Mutations in a nanobody designed against a bacterial response regulator

Target, a bacterial response regulator: MDSPIALIVEDERDLADIFAMALRSAGFEVETVQSGNAALARLDEIAPDLVVLDLHLPGVGGATILRHIREDARLAATRVIVATADDRTAELLQDQADLVLIKPVSLNQLRDLSTRLGSTTSPNRDEGAGDNAPRAEA

Starting nanobody, numbered sequentially: QVQLQESGGGLVQPGGSLRLSCAASGSISSIKRMGWYRQPPGKQREWVATITKTGYTTYADSVKGRFAISRDNAKNTVYLQMNDLKPEDTAVYYCNAFTLEGESWGQGTQVTVSS

In silico complex, binder last:
Amino acid sequence: MDSPIALIVEDERDLADIFAMALRSAGFEVETVQSGNAALARLDEIAPDLVVLDLHLPGVGGATILRHIREDARLAATRVIVATADDRTAELLQDQADLVLIKPVSLNQLRDLSTRLGSTTSPNRDEGAGDNAPRAEA
Amino acid sequence: QVQLQESGGGLVQPGGSLRLSCAASGSISSIKRMGWYRQPPGKQREWVATITKTGYTTYADSVKGRFAISRDNAKNTVYLQMNDLKPEDTAVYYCNAFTLEGESWGQGTQVTVSS
């Protein structure tokens, strides 16, 4: 079974590196992008199992990216952790995100939460789906 | 742990309607969103529709305008109303829940659209 894919959307390089270490220790193959425009372009090419998303990005903002993910059939199974310093904006997005974490986020916290979000508890899961969770094709 | 049980599948003629139900039990407070997927014969499972805890709905393009997802919070049940059914809608339909502790899936219910 291939490793699950995580996409980190974070414009601060040091923080993106911390997030990458956390997600690699949780078993993900990790890609990082540093702008909202790069995130949208990459999401057109891959369907990650998990996105860690900062809301305040250069160019296209994180709220727009989250909405894009939730409206895209290919990304229906993608889990989203929002990491933000802004708790007011975070509350508005609680319904669409799988988790919202207020910065600072520790490596151990992110590792443990991402592992739990990726867990499968049903014995009837489709085992022939390949590298990614099932997703819709439009 | 969340358990999901689908019902409502069956045989229907083209143009007909069915309503699928998915009852959730167990640790239901951990559910972030529920949805429907389908697996046509010999094909990969594909997403159909999703509903969040507050009732936002999204749909695959192939079903938009014909299918409606809804929820009854008192019964912990999500429904898929399928109208104007076509032969290409023939599939096993699976209910799914994304929870804080991972994904849960039902066992599936067969929908067959045939003249």

All structures and effects on binding were computed rather than measured, and they may be mistaken.

The first mutant was Lys32Thr/Thr54Lys/Glu101Val. In the starting nanobody, Lys32 in CDR1 lay against target Asp98, Thr54 in CDR2 hydrogen-bonded to target Asp95, and Glu101 in CDR3 grazed target Arg116 and Ser119. Predicted binding was improved, and all three mutations were kept. In a shifted pose, Thr32 hydrogen-bonded to target Asp98, Lys54 retained a backbone bond to target Asp95, and Val101 rested on target Arg116 and Thr120. New backbone bonds also joined CDR3 to target Arg79. A better-seated loop may have helped, although no single mutation could be credited.

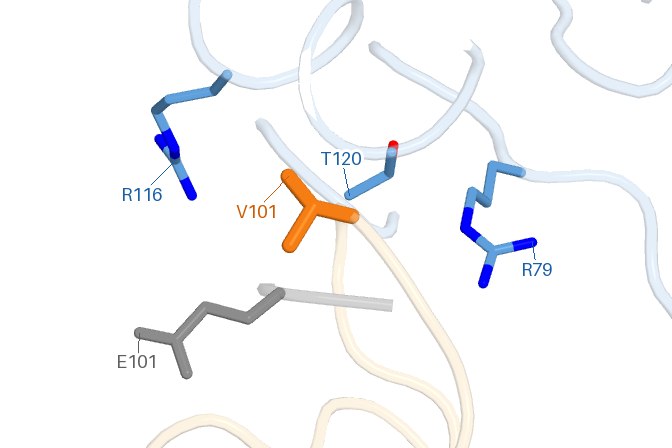
Glu101Val near target Arg79, Arg116 and Thr120, with the old side chain in gray, the new one in orange and target residues in blue. Here and below, any dashes link polar atoms that lie close in one sampled model; the discussion ignores those that don't recur across predictions.

Lys54Glu/Tyr56Arg/Leu100Ile altered the lysine beside target Asp95, a CDR2 tyrosine touching target Glu71 and Gln96, and a CDR3 leucine touching target Arg79, Asp98 and Leu99. Computed binding went down sharply, and the mutant was discarded. No reliable pose emerged, but repulsion between Glu54 and target Asp95 was one plausible cause.

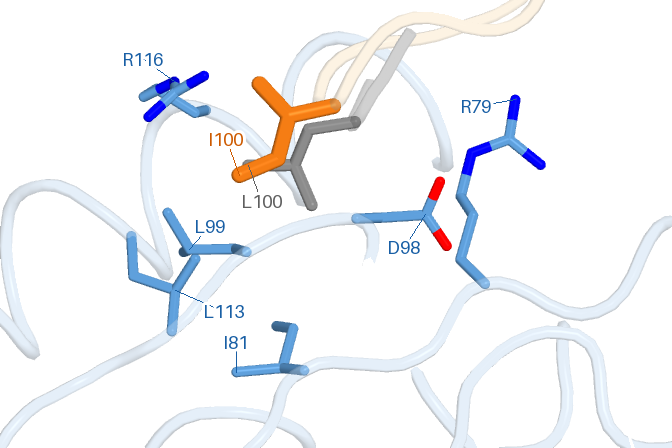
Leu100Ile overlaid on the earlier pose, near target Arg79, Ile81, Asp98 and Leu99.

Next came Lys53Asn/Tyr56Phe/Glu103Gln. In CDR2, the Lys53 backbone bonded to target Asp95 and Tyr56 to target Glu71, while Glu103 in CDR3 made only glancing contacts. Predicted binding was essentially unchanged, and the mutations were not adopted. The pose moved, placing Phe56 against target Asp95 and Gln96. This packing may have offset the loss of several hydrogen bonds.

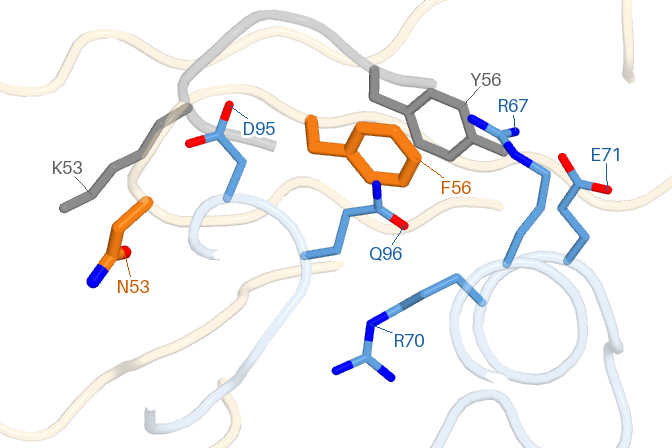
Tyr56Phe and Lys53Asn with target Arg70, Glu71, Asp95 and Gln96.

Thr58Arg replaced a CDR2 threonine that sat against target Arg70 and Glu71 and hydrogen-bonded to the backbone of the former. This mutation alone was predicted to impair binding severely and was dropped. The complex could not be modelled with confidence. A long, positive side chain probably fitted poorly so close to target Arg70.

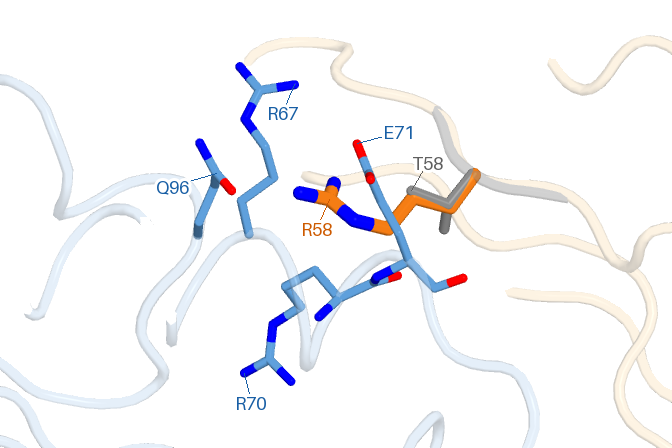
Thr58Arg overlaid on the earlier pose, near target Arg67, Arg70 and Glu71.

Arg33Lys/Thr52Ser/Tyr56Gly involved CDR1 and CDR2. Arg33 formed a salt bridge with target Asp98 and hydrogen bonds to the target backbone at Ala76 and Thr78, Thr52 bonded to target Asp95, and Tyr56 leaned on target Gln96. The modelled interaction became much weaker, and the mutant was rejected. No dependable pose was found. Lysine keeps the charge of arginine but may have been unable to reproduce its spread of hydrogen bonds, and glycine removed the ring at position 56 altogether.

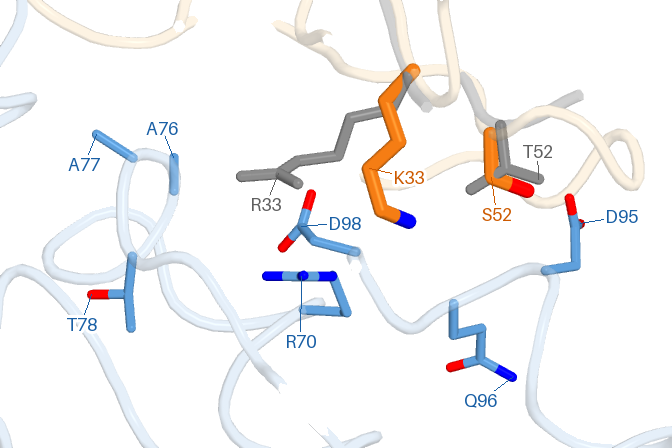
Arg33Lys and Thr52Ser overlaid on the earlier pose, near target Ala76, Thr78, Asp95 and Asp98.

Thr52Ser/Tyr56Phe again changed the residues hydrogen-bonded to target Asp95 and Glu71, respectively. The mutant was expected to be a stronger binder and became the best design so far. Ser52 preserved the bond to target Asp95, Phe56 stayed on target Gln96, and Leu100 gained contact with target Leu117. The tyrosine hydroxyl thus seemed dispensable, and Ser52 alone was unlikely to explain the preceding loss.

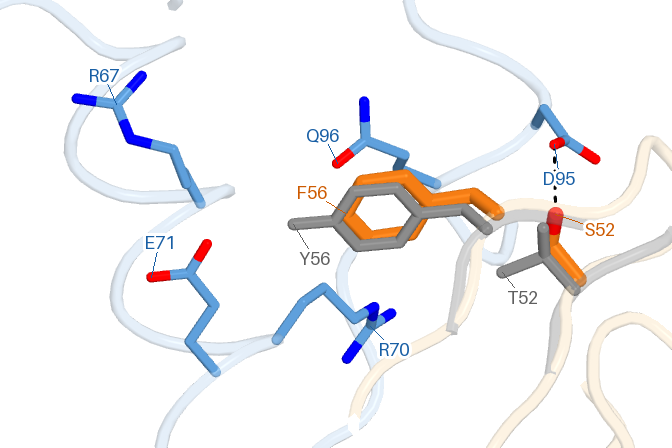
Tyr56Phe and Thr52Ser with target Arg70, Glu71, Asp95 and Gln96.

Val101Ile enlarged a CDR3 residue nestled against target Arg116, Leu117 and Thr120, with backbone bonds to target Arg79 and Thr120. Predicted binding was reduced, so valine stayed. Isoleucine reached the same packing partners, but the pose shifted and its bond to target Arg79 was absent. The extra carbon may have been enough to displace the loop.

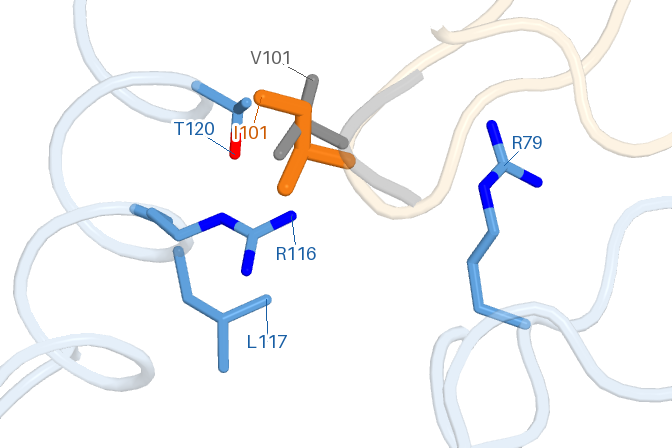
Val101Ile with target Arg79, Arg116, Leu117 and Thr120.

Phe98Leu exchanged a CDR3 ring resting on target Ala77 for a smaller aliphatic side chain. Computed binding went up, and the mutation was carried forward. Leu98 still touched target Ala77, while in CDR2 Ser52 gained a bond to the backbone of target Asp95 and Phe56 settled against that residue. Less bulk may have let the neighbouring loops sit more comfortably.

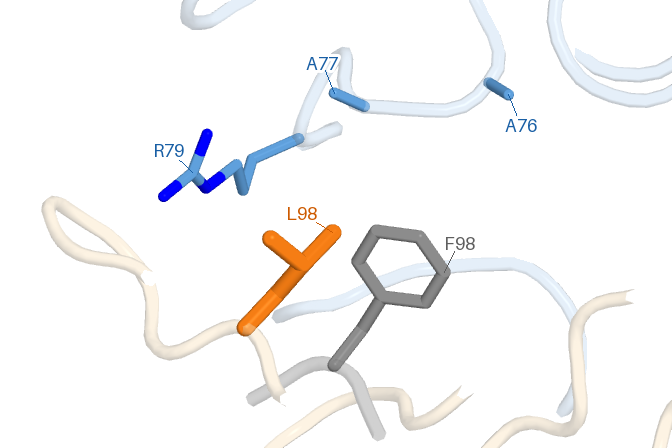
Phe98Leu with target Ala76, Ala77 and Arg79.

Ser30Leu/Lys53Asn changed a CDR1 and a CDR2 residue, neither of which then had a lasting contact with the target. The modelled interaction got stronger, making this the best design so far. Leu30 only brushed target Ser119 and Asn53 found no stable partner, so the contacts did not explain the gain.

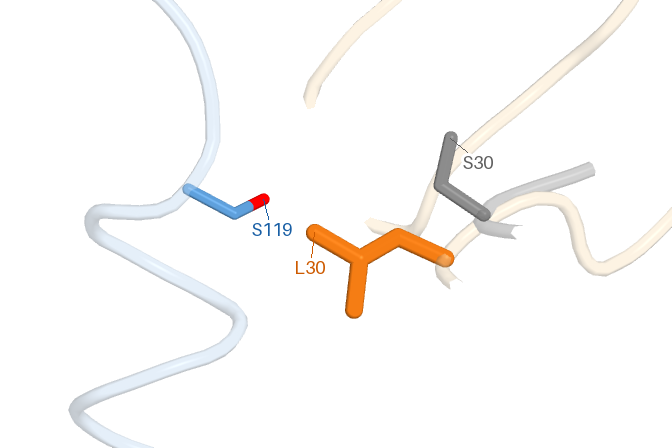
Ser30Leu with target Ser119.

Leu30Asp/Thr58Ser replaced that leucine near target Ser119 and the threonine lying against target Arg70. Predicted binding was greatly reduced, and neither mutation was kept. The pose shifted, leaving Asp30 without a partner and Ser58 skimming target Glu71, Asp72 and Ala73. Arg33 lost its salt bridge to target Asp98. The threonine methyl group may have helped to hold the pose, although the new charge at position 30 could also have been responsible.

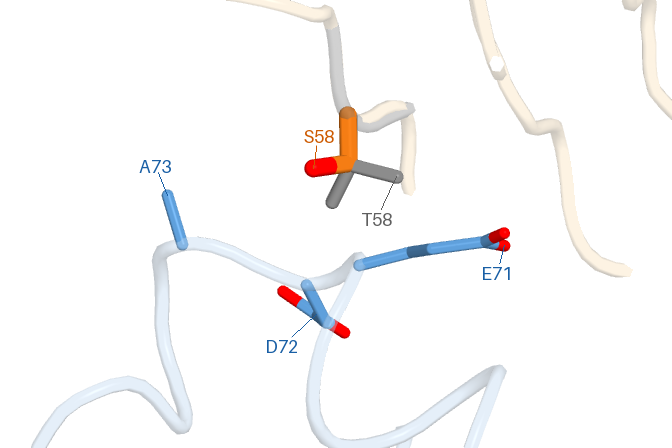
Thr58Ser with target Glu71, Asp72 and Ala73, the old binder overlaid on the new pose.

In Ile28Val/Gly102Pro/Glu103Gln, the only firm contact at stake was the backbone bond from Gly102 in CDR3 to target Arg79. Ile28 in CDR1 had no consistent partner, and Glu103 only grazed the target. Computed binding went down, and the mutant was set aside. Pro102 lacked that bond, and Leu100 lost contact with target Leu50. Proline, which has no amide hydrogen and restricts the backbone, was the likeliest cause.

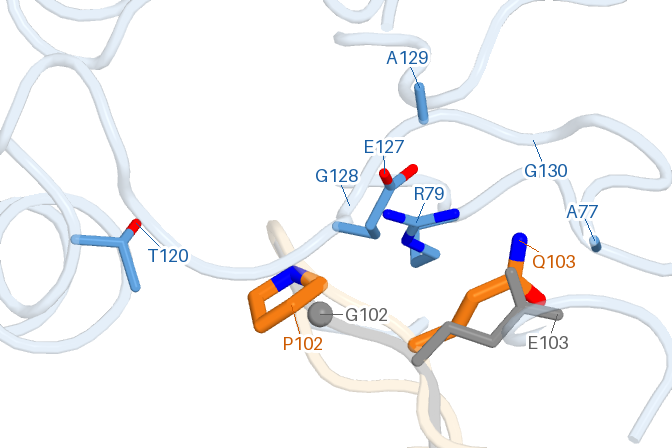
Glu103Gln and Gly102Pro with target Ala77, Arg79, Glu127 and Gly128.

Phe56Ile/Leu100Ala trimmed two side chains. Phe56 covered target Arg70, Asp95 and Gln96, and Leu100 sat among target Leu50, Arg79, Ile81 and Arg116. The pair was predicted to impair binding greatly and was discarded. Without a trustworthy pose, lost nonpolar packing at either site could only be inferred.

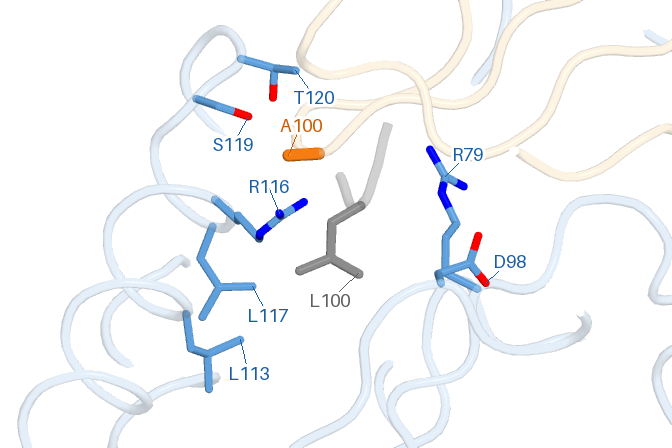
Leu100Ala overlaid on the earlier pose, near target Arg79, Leu113, Arg116 and Leu117.

Phe56Leu/Thr99Val changed the same ring and a CDR3 threonine whose backbone bonded to target Arg79. A much weaker binder was predicted, so the best design so far stood. Val99 kept the backbone bond, and Leu56 still met target Asp95 and Gln96. However, binder positions 33, 56 and 58 all lost their packing against target Arg70, suggesting that the flat ring had helped to organize this patch.

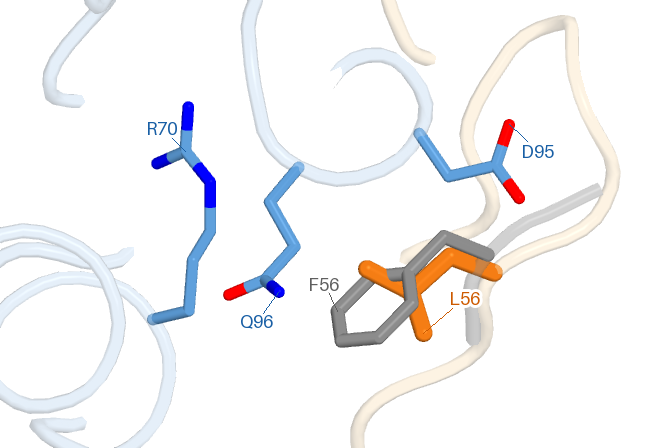
Phe56Leu with target Arg70, Asp95 and Gln96.

Phe56Val/Glu103Val replaced the ring over target Arg70, Asp95 and Gln96 together with the glutamate lightly touching target Ala77 and Arg79. Computed binding fell steeply, and both mutations were dropped. No convincing pose was obtained. Because Glu103 had been peripheral, loss of the ring seemed the more probable cause.

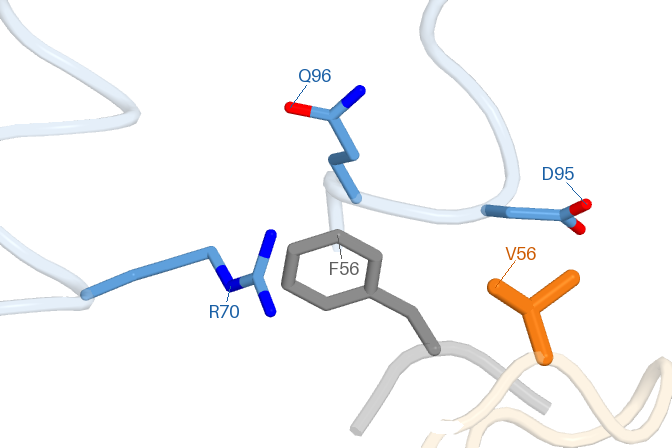
Phe56Val with target Arg70, Asp95 and Gln96.

Lys54Asp/Phe56Leu altered the lysine lying along target Gln94 and Asp95, as well as the nearby ring. The modelled interaction was far weaker, and the mutant was not retained. Its pose was uncertain, but a carboxylate beside target Asp95 could have added repulsion to poorer packing at position 56.

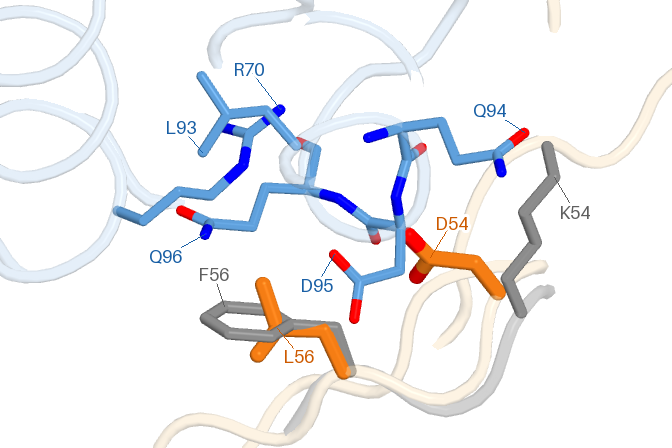
Phe56Leu and Lys54Asp overlaid on the earlier pose, near target Arg70, Gln94, Asp95 and Gln96.

Leu30His/Arg33Asp/Thr99Tyr changed the leucine near target Ser119, the arginine paired with target Asp98, and the threonine bonded through its backbone to target Arg79. Predicted binding was heavily reduced, and the mutations were rejected. The binder could not be placed reliably. Reversing the charge at position 33 probably turned a salt bridge into repulsion, though the other mutations may have contributed.

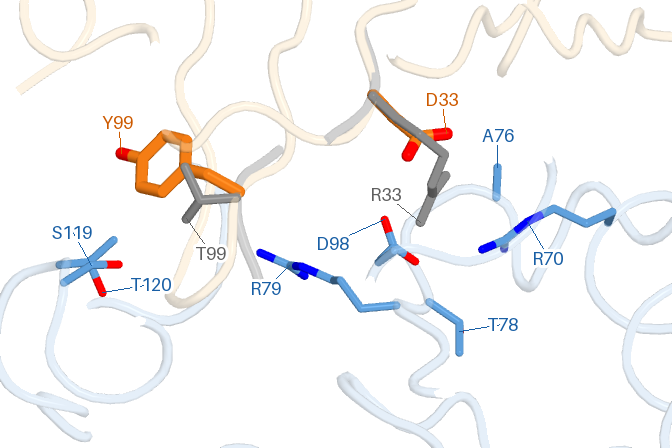
Arg33Asp and Thr99Tyr overlaid on the earlier pose, near target Arg70, Thr78, Arg79 and Asp98.

The best design overall carried Ser30Leu/Lys32Thr/Thr52Ser/Lys53Asn/Thr54Lys/Tyr56Phe/Phe98Leu/Glu101Val. It was expected to be a far stronger binder than the starting nanobody, and its interface was modelled with confidence.

Final sequence: QVQLQESGGGLVQPGGSLRLSCAASGSISLITRMGWYRQPPGKQREWVATISNKGFTTYADSVKGRFAISRDNAKNTVYLQMNDLKPEDTAVYYCNALTLVGESWGQGTQVTVSS

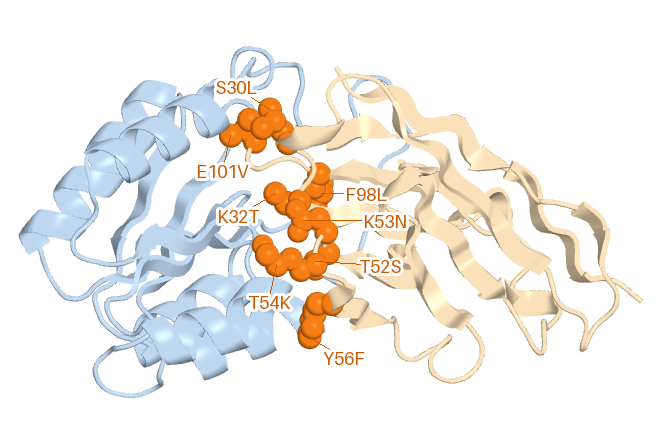
The final complex, with the target in pale blue, the binder in pale orange and side chains that differ from the start as orange spheres.

Taken together, the predictions favored a binder that met the target's acidic Asp95 and Asp98 with hydroxyl groups and positive charge, supplied by Thr32, Arg33, Ser52 and Lys54. Beside these, they favored an aromatic ring at position 56 and threonine at 58, both against target Arg70. In CDR3, modestly sized nonpolar side chains were preferred: Leu98 on target Ala77, Leu100 against target Leu50 and Ile81, and Val101 against target Phe28 and Leu117. The backbone of that loop, including Gly102, bonded to target Arg79. Framework residues Arg45, Trp47 and Trp105 added packing but were never varied.

The predictions argued most directly against arginine at binder position 58 and isoleucine at 101, each tested alone. Less certainly, because the mutations came in combination, they also argued against replacing Arg33 or Leu100, putting an acidic residue at 54, removing the ring at 56, or introducing proline at 102.